# Nanobody variants against a MazF family transcriptional regulator

Target, a bacterial MazF family transcriptional regulator: MSQSPRRGDIWITDTGIRVLIISSTVYNEIPSEPTVIVVPVFDTEPDTGFGVDLGENDWAAPGLIASLRKARLTELRRRIGIQALTDVNNMLFRILATPDR

Starting nanobody, numbered sequentially rather than by an antibody scheme: QVQLQESGGGLVQPGGSLRLSCAASGFLFDKDVLSWVRQAPGEGREWVSAIIWKQGAKFYADSVKGRFTIARDNVKNTLYLLMDSLKSDDTAVYYCARAKSIFDPDDPITIWGQGTQVTVSS

The predicted pose of the binder on its target:
Amino acid sequence: MSQSPRRGDIWITDTGIRVLIISSTVYNEIPSEPTVIVVPVFDTEPDTGFGVDLGENDWAAPGLIASLRKARLTELRRRIGIQALTDVNNMLFRILATPDR
Amino acid sequence: QVQLQESGGGLVQPGGSLRLSCAASGFLFDKDVLSWVRQAPGEGREWVSAIIWKQGAKFYADSVKGRFTIARDNVKNTLYLLMDSLKSDDTAVYYCARAKSIFDPDDPITIWGQGTQVTVSS
């Protein structure tokens, strides 16, 4: 690929799975860092209720947050808007910060 | 150790339907990725569809979207592929696979079934 992944990008990976880039563009541009932080993007809403609708039949699954090698990214599909990215951030907070009890 | 056995393949006319089954013996974990992969004669393997076992989130290759449906039955430990509007291009051996990550299905710990033949012919 001729361009660095940006936060808010949806890329197609070498297995055909789509991912949303959630790591910052500054982080993604570090030459010695071979990975980006992603959440997978599915065709259907996750059953858990912790999915985020990104529009265009794209559903983010923030509970499956992972590190992914940049080399696995093959094709930029689109970039999501600020509201959808905010919704993903908020869902990550719900997953991580919900107190016990 | 999980073992996978596909069934339900057969000969069908274009426009027809089939349901494939993949019975899993052994334990499936919540984040296991269950998928269908097909291989036509003389071609490489083509990923078709997958499901995250507990979450139920699904994805499909563009070539099968709108025609194929992946499903699972947690009680029977069985993965399904419902194939509608079949075309001759769908002719292949269909494999069931269990991977530990949606990002690395080629990992050696991925478990494959033996495959079931689907033939679409007039």

All structures and binding effects here were computed, and none was measured.

## 1. Mutant I52R+D104S

My guess from the prediction was that I52R+D104S weakened binding. In the starting binder, Ile52 of CDR2 lay against target Phe42, and Asp104 of CDR3 formed a salt bridge with target Arg72. The mutant could not be placed reliably. A charge beside the aromatic ring may have been costly, though the two effects were not separated. The start remained the working design.

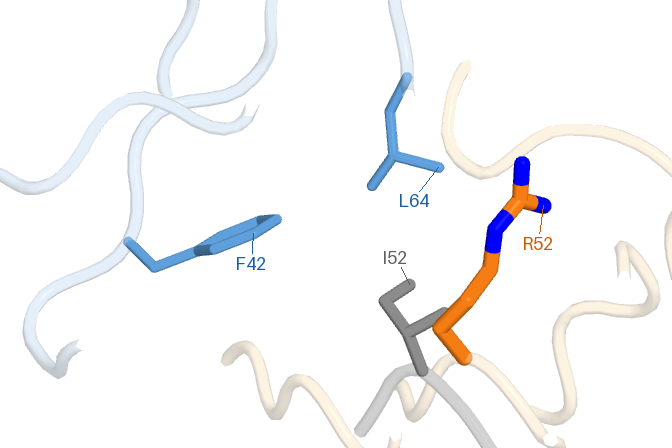
I52R, with the old side chain in gray, the new one in orange, and target Phe42 and Leu64 in blue. Only one of the repeated predictions is pictured each time, with dashes for its possible hydrogen bonds; the text follows the consensus of the predictions, so the two can differ.

## 2. Mutant F59Y+D104G

The binder received F59Y+D104G, and predicted binding stayed about the same. In CDR2, Phe59 had touched target Ile17 and Phe42, whereas tyrosine met Phe42 and Leu64. Gly104 gave up the salt bridge. The binder shifted, losing a backbone hydrogen bond to target Asp47 and gaining one to target Thr15, perhaps an even trade. Neither substitution was kept.

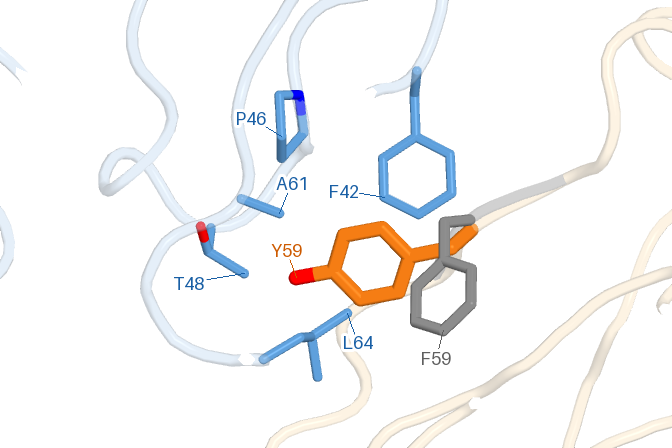
F59Y near target Phe42 and Leu64, with the old binder laid onto the new pose.

## 3. Mutant F103V

The model suggested that F103V left affinity roughly where it was. Phe103 of CDR3 had covered a hydrophobic patch of target Val19, Val38, Pro40, Ala66 and Leu68. The smaller valine reached only Val19, Val38 and Pro40. The pose shifted again, and new contacts from binder Trp47 may have compensated. The working design retained Phe103.

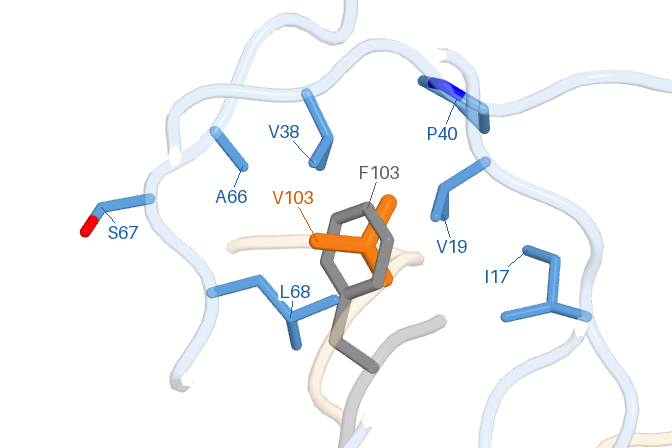
F103V among target Val19, Val38, Pro40, Ala66 and Leu68.

## 4. Mutant I52R+A57V

I read the prediction for I52R+A57V as weaker binding. Binder Ile52 and Ala57 had both rested on target Phe42, with Ala57 also meeting Pro46. No dependable pose emerged, so a poor fit of charge or branching on this nonpolar surface was only an inference. The pair was dropped.

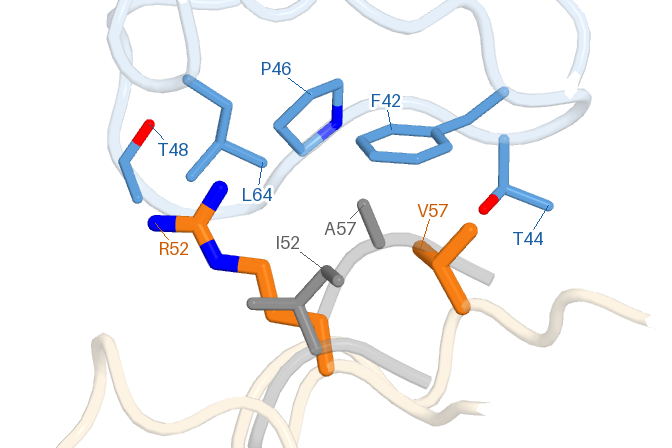
I52R and A57V beside target Phe42, Pro46 and Leu64.

## 5. Mutant Q55Y+F103S

The substitutions Q55Y+F103S were made, and the computed outcome was a decline in binding. Binder Gln55 had touched target Thr48 and Leu64 and shared a backbone hydrogen bond with Asp47. The new contacts were uncertain, but a small polar serine at 103 plausibly left the hydrophobic patch uncovered. Tyr55 could also have contributed, and neither was retained.

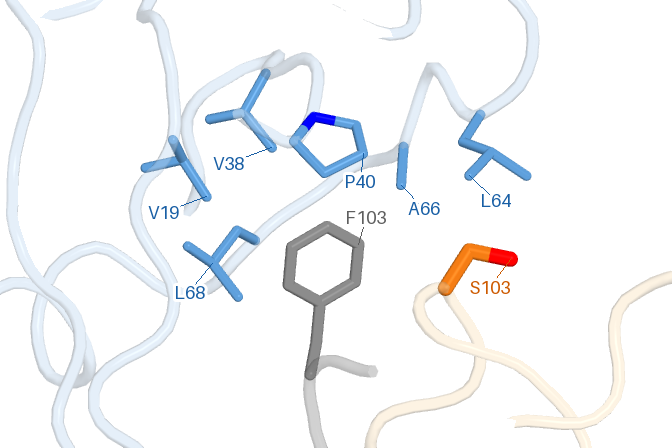
F103S near target Val19, Val38 and Pro40, with the mutant laid onto the earlier pose.

## 6. Mutant A57V+F59Y

The model put affinity lower with A57V+F59Y, which was set aside. Both original side chains had leaned on target Phe42, and the mutant had no trustworthy placement. Since Tyr59 had been tolerated in mutant 2, suspicion fell on Val57, which branches close to the backbone.

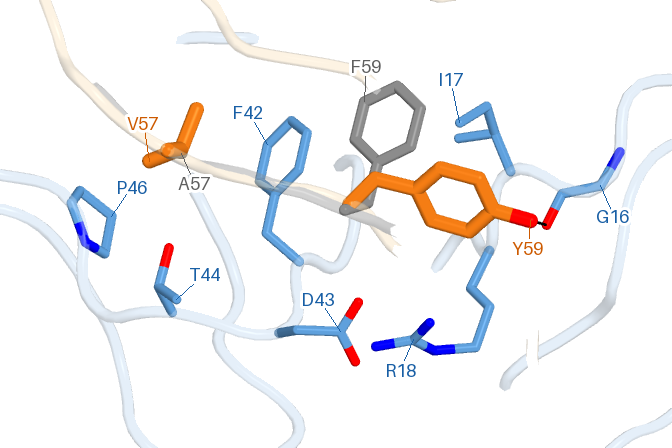
A57V and F59Y beside target Ile17, Phe42 and Pro46.

## 7. Mutant A57V+F103L

My guess from the modelling was that A57V+F103L weakened binding. The contacts of binder Ala57 with target Pro46, and of Phe103 with the hydrophobic patch, gave way to an uncertain pose. Leucine preserved nonpolar character, so valine again seemed the likelier cause, although it was never tested alone. The working design stood.

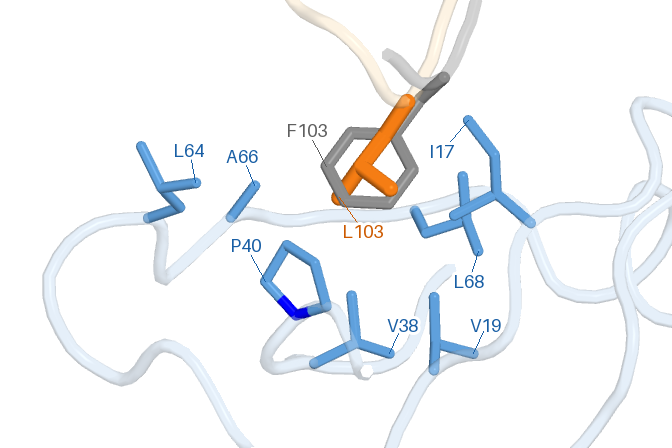
F103L among target Val19, Val38, Pro40 and Leu68.

## 8. Mutant D104R

The binder received D104R, and the predicted outcome was a large improvement in binding. Asp104 had paired with target Arg72, which the new arginine only grazed. Binder Asp106 took over that salt bridge, while binder Trp47 gained contact with target Thr15, and binder Phe103 with target Val39. The benefit therefore seemed indirect, perhaps a resettling of CDR3. This mutant became the working design.

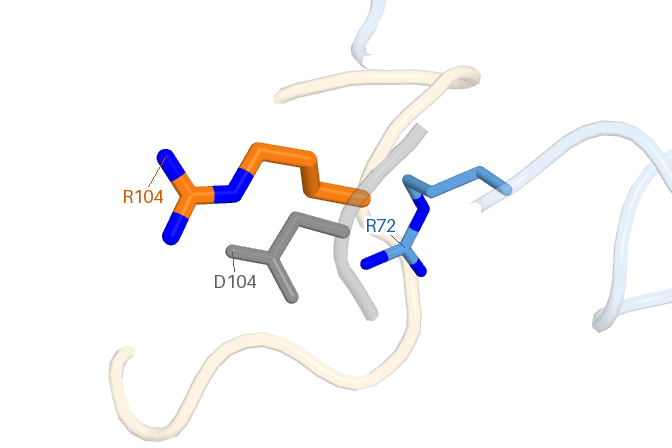
D104R beside target Arg72.

## 9. Mutant I52K+D106S

The model suggested that I52K+D106S left affinity far lower, and it offered no reliable pose. Binder Ile52 had been touching target Phe42 and Leu64, while Asp106 held target Arg72. As in mutant 1, a charge entered a nonpolar site as a salt bridge was removed, and either could have hurt. Both substitutions were discarded.

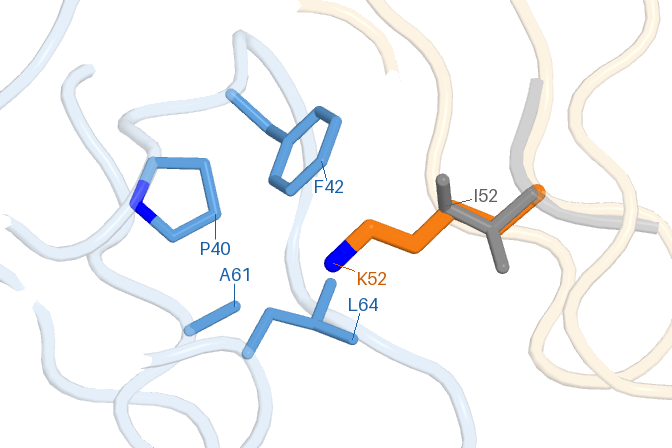
I52K near target Phe42 and Leu64, with the mutant laid onto the earlier pose.

## 10. Mutant P105E

I took the prediction to mean that P105E greatly weakened binding. Pro105 of CDR3 had sat against target Thr15, and the mutant's position was unresolved. Proline restricts the backbone, so a flexible, charged glutamate may have cost both the contact and the shape of the loop. Proline stayed.

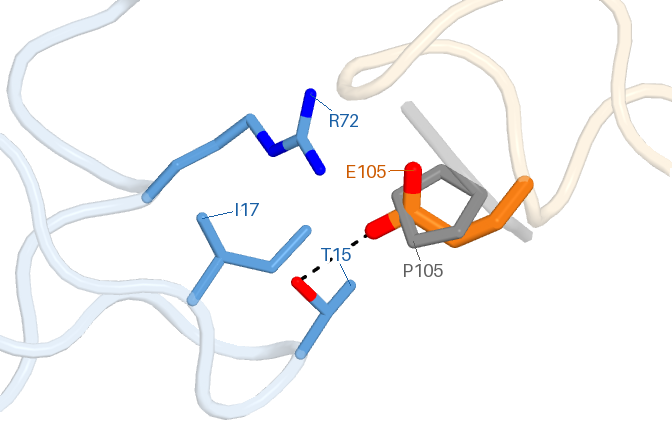
P105E near target Thr15, Ile17 and Arg72.

## 11. Mutant F59Q+D106G

With F59Q+D106G introduced, computed binding declined. Binder Phe59 had lain over target Gly16 and Ile17, whereas glutamine touched Ile17 and Phe42 and hydrogen-bonded to the Val41 backbone. Gly106 lost the salt bridge to target Arg72, a loss the new bond apparently did not offset. The pair was not carried forward.

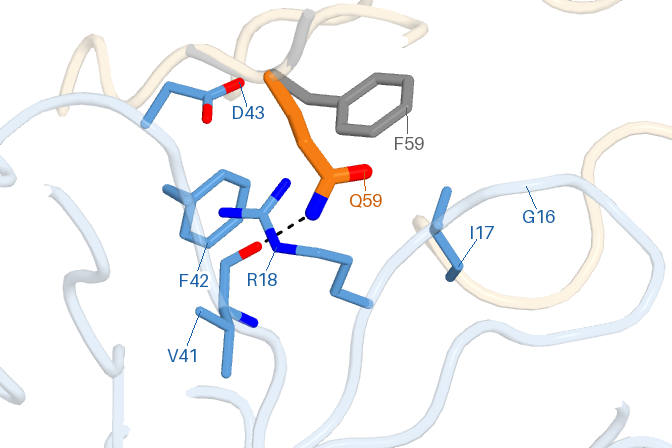
F59Q beside target Gly16, Ile17, Val41 and Phe42.

## 12. Mutant D106G

The model indicated lower affinity for D106G alone. Glycine removed a like-charge approach to target Asp14, but also the bridge to Arg72, and binder Phe103 lost contact with target Val39. The missing bridge or a looser loop could explain the decline. The working design kept Asp106.

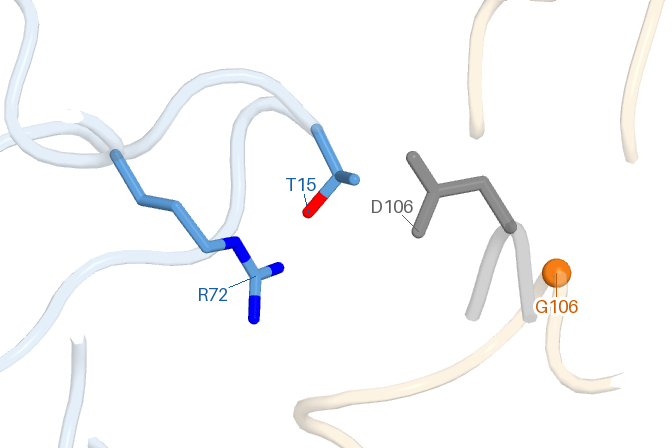
D106G near target Thr15 and Arg72.

## 13. Mutant Q55H+A57L

My reading of the model was that Q55H+A57L weakened binding. Leu57 preserved alanine's contacts with target Phe42 and Pro46. His55, however, lost the backbone hydrogen bond to target Asp47 and scarcely reached Thr48. Either substitution might have nudged CDR2 out of register, and neither was kept.

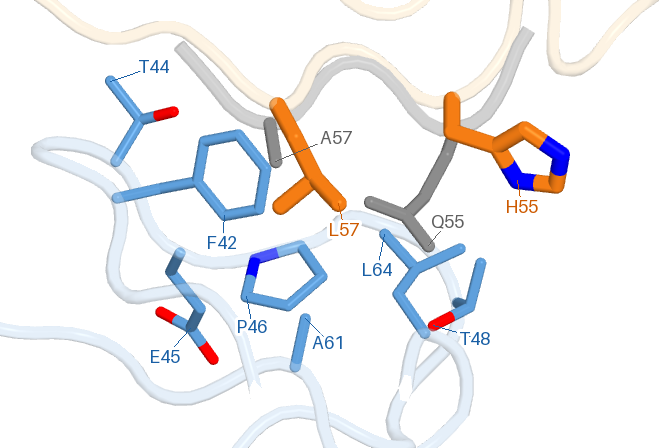
Q55H and A57L near target Phe42, Pro46 and Thr48.

## 14. Mutant I102M+P105E

The binder was given I102M+P105E, and predicted binding fell steeply. Ile102 of CDR3 had nestled among target Ile17, Pro40 and Phe42, but no credible pose showed what methionine did. P105E had caused a large decline by itself, so little could be inferred about Met102. The mutant was dropped.

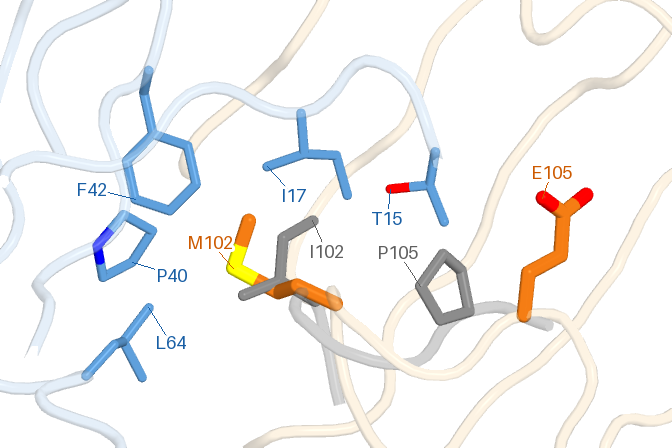
I102M and P105E near target Thr15, Ile17, Pro40 and Phe42.

## 15. Mutant Q55E+I102F

The model suggested far lower affinity for Q55E+I102F, with the binder's placement in doubt. Glu55 would bring a negative charge near target Asp47, the backbone partner of Gln55. Phe102 might crowd the space that isoleucine had filled beside target Pro40 and Phe42. Neither explanation was isolated, and the working design was unchanged.

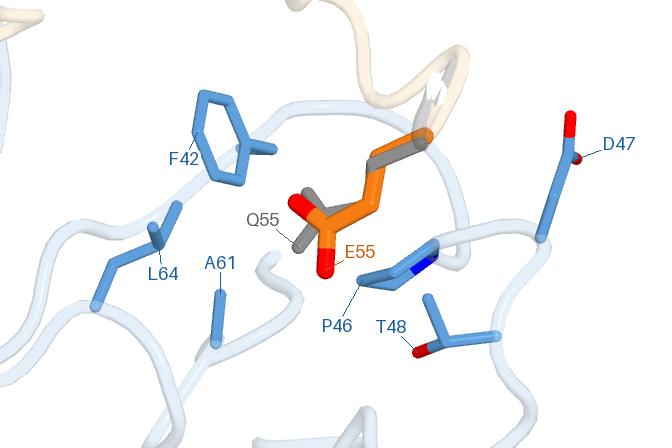
Q55E beside target Pro46, Asp47 and Thr48.

## 16. Mutant Q55H+A57M

My guess from the computation was that Q55H+A57M weakened binding. Met57 still met target Phe42 and Pro46, and His55 touched Thr48, but the backbone bond to Asp47 was again absent. Binder Phe103 also slipped from target Val39. Extra bulk at 57 seemed to reach nothing new, and the pair was set aside.

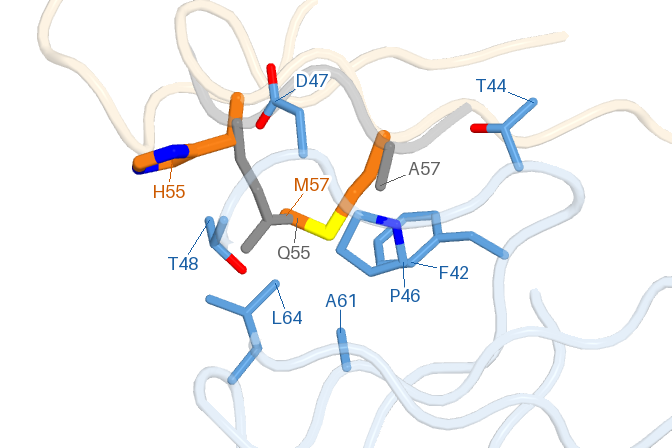
Q55H and A57M near target Phe42, Pro46, Asp47 and Thr48.

## 17. Mutant G56A+F103L

The substitutions G56A+F103L were made, and predicted binding improved. Like glycine before it, Ala56 only brushed target Thr44 and Asp47. Leu103 covered less of the hydrophobic patch than phenylalanine, keeping just target Val38 and Pro40. The contacts did not explain the gain, although alanine may have stiffened CDR2. Both entered the working design.

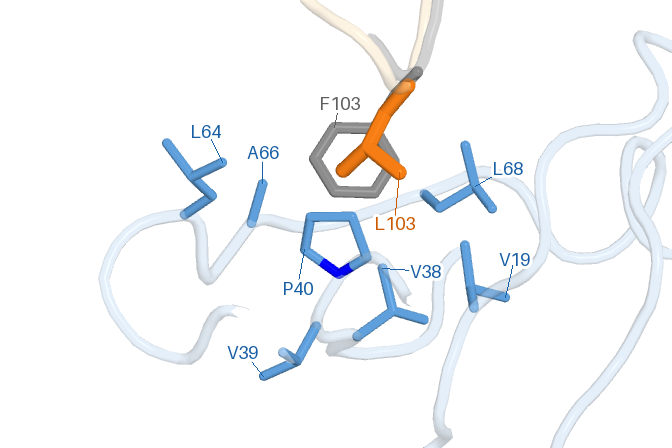
F103L among target Val19, Val38, Val39 and Pro40.

## 18. Mutant F59W+D106Y

The model suggested that F59W+D106Y left affinity higher than before. Trp59 kept an aromatic ring against target Gly16 and Ile17 and added a hydrogen bond to the Gly16 backbone. Tyr106 surrendered the bridge to target Arg72 and only skimmed Thr15. Binder Leu103 gained a backbone hydrogen bond to Arg72 but left target Val38, and binder Arg104 lost a bond to target Ser67. The new bonds may have outweighed these losses, though neither substitution was tested alone. Both were kept.

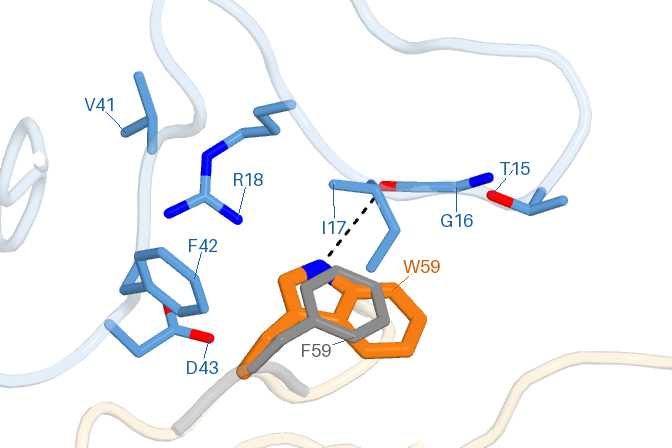
F59W beside target Gly16, Ile17 and Phe42.

## What the predictions favor

The best design overall carried G56A+F59W+F103L+D104R+D106Y. It had a confidently modelled interface and was predicted to bind far better than the start.

Its sequence: QVQLQESGGGLVQPGGSLRLSCAASGFLFDKDVLSWVRQAPGEGREWVSAIIWKQAAKWYADSVKGRFTIARDNVKNTLYLLMDSLKSDDTAVYYCARAKSILRPYDPITIWGQGTQVTVSS

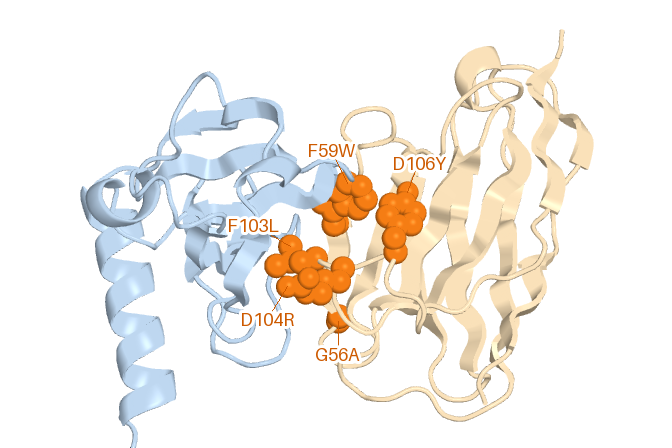
The whole final complex, with the target pale blue, the binder pale orange and side chains that differ from the start as orange spheres.

The predictions favored a binder that covered target Ile17, Pro40 and Phe42 with nonpolar side chains: isoleucine at 52 and 102, a small alanine at 57 and an aromatic at 59. Position 103 appeared to need hydrophobic character more than a particular size. Polar contacts bordered this core, with the backbones of binder Gln55, Lys58 and Tyr60 bonding to the target loop from Asp43 to Asp47. Framework Asp62 and Lys65 paired with target Arg77 and Asp43, respectively.

In CDR3, single substitutions supported arginine over aspartate at 104 and proline over glutamate at 105. Glycine at 106 was disfavored, although the salt bridge there was dispensable when Tyr106 came with Trp59. On the weaker evidence of paired substitutions, the predictions also argued against a positive charge at 52, replacing Gln55, enlarging Ala57, phenylalanine at 102 and serine at 103.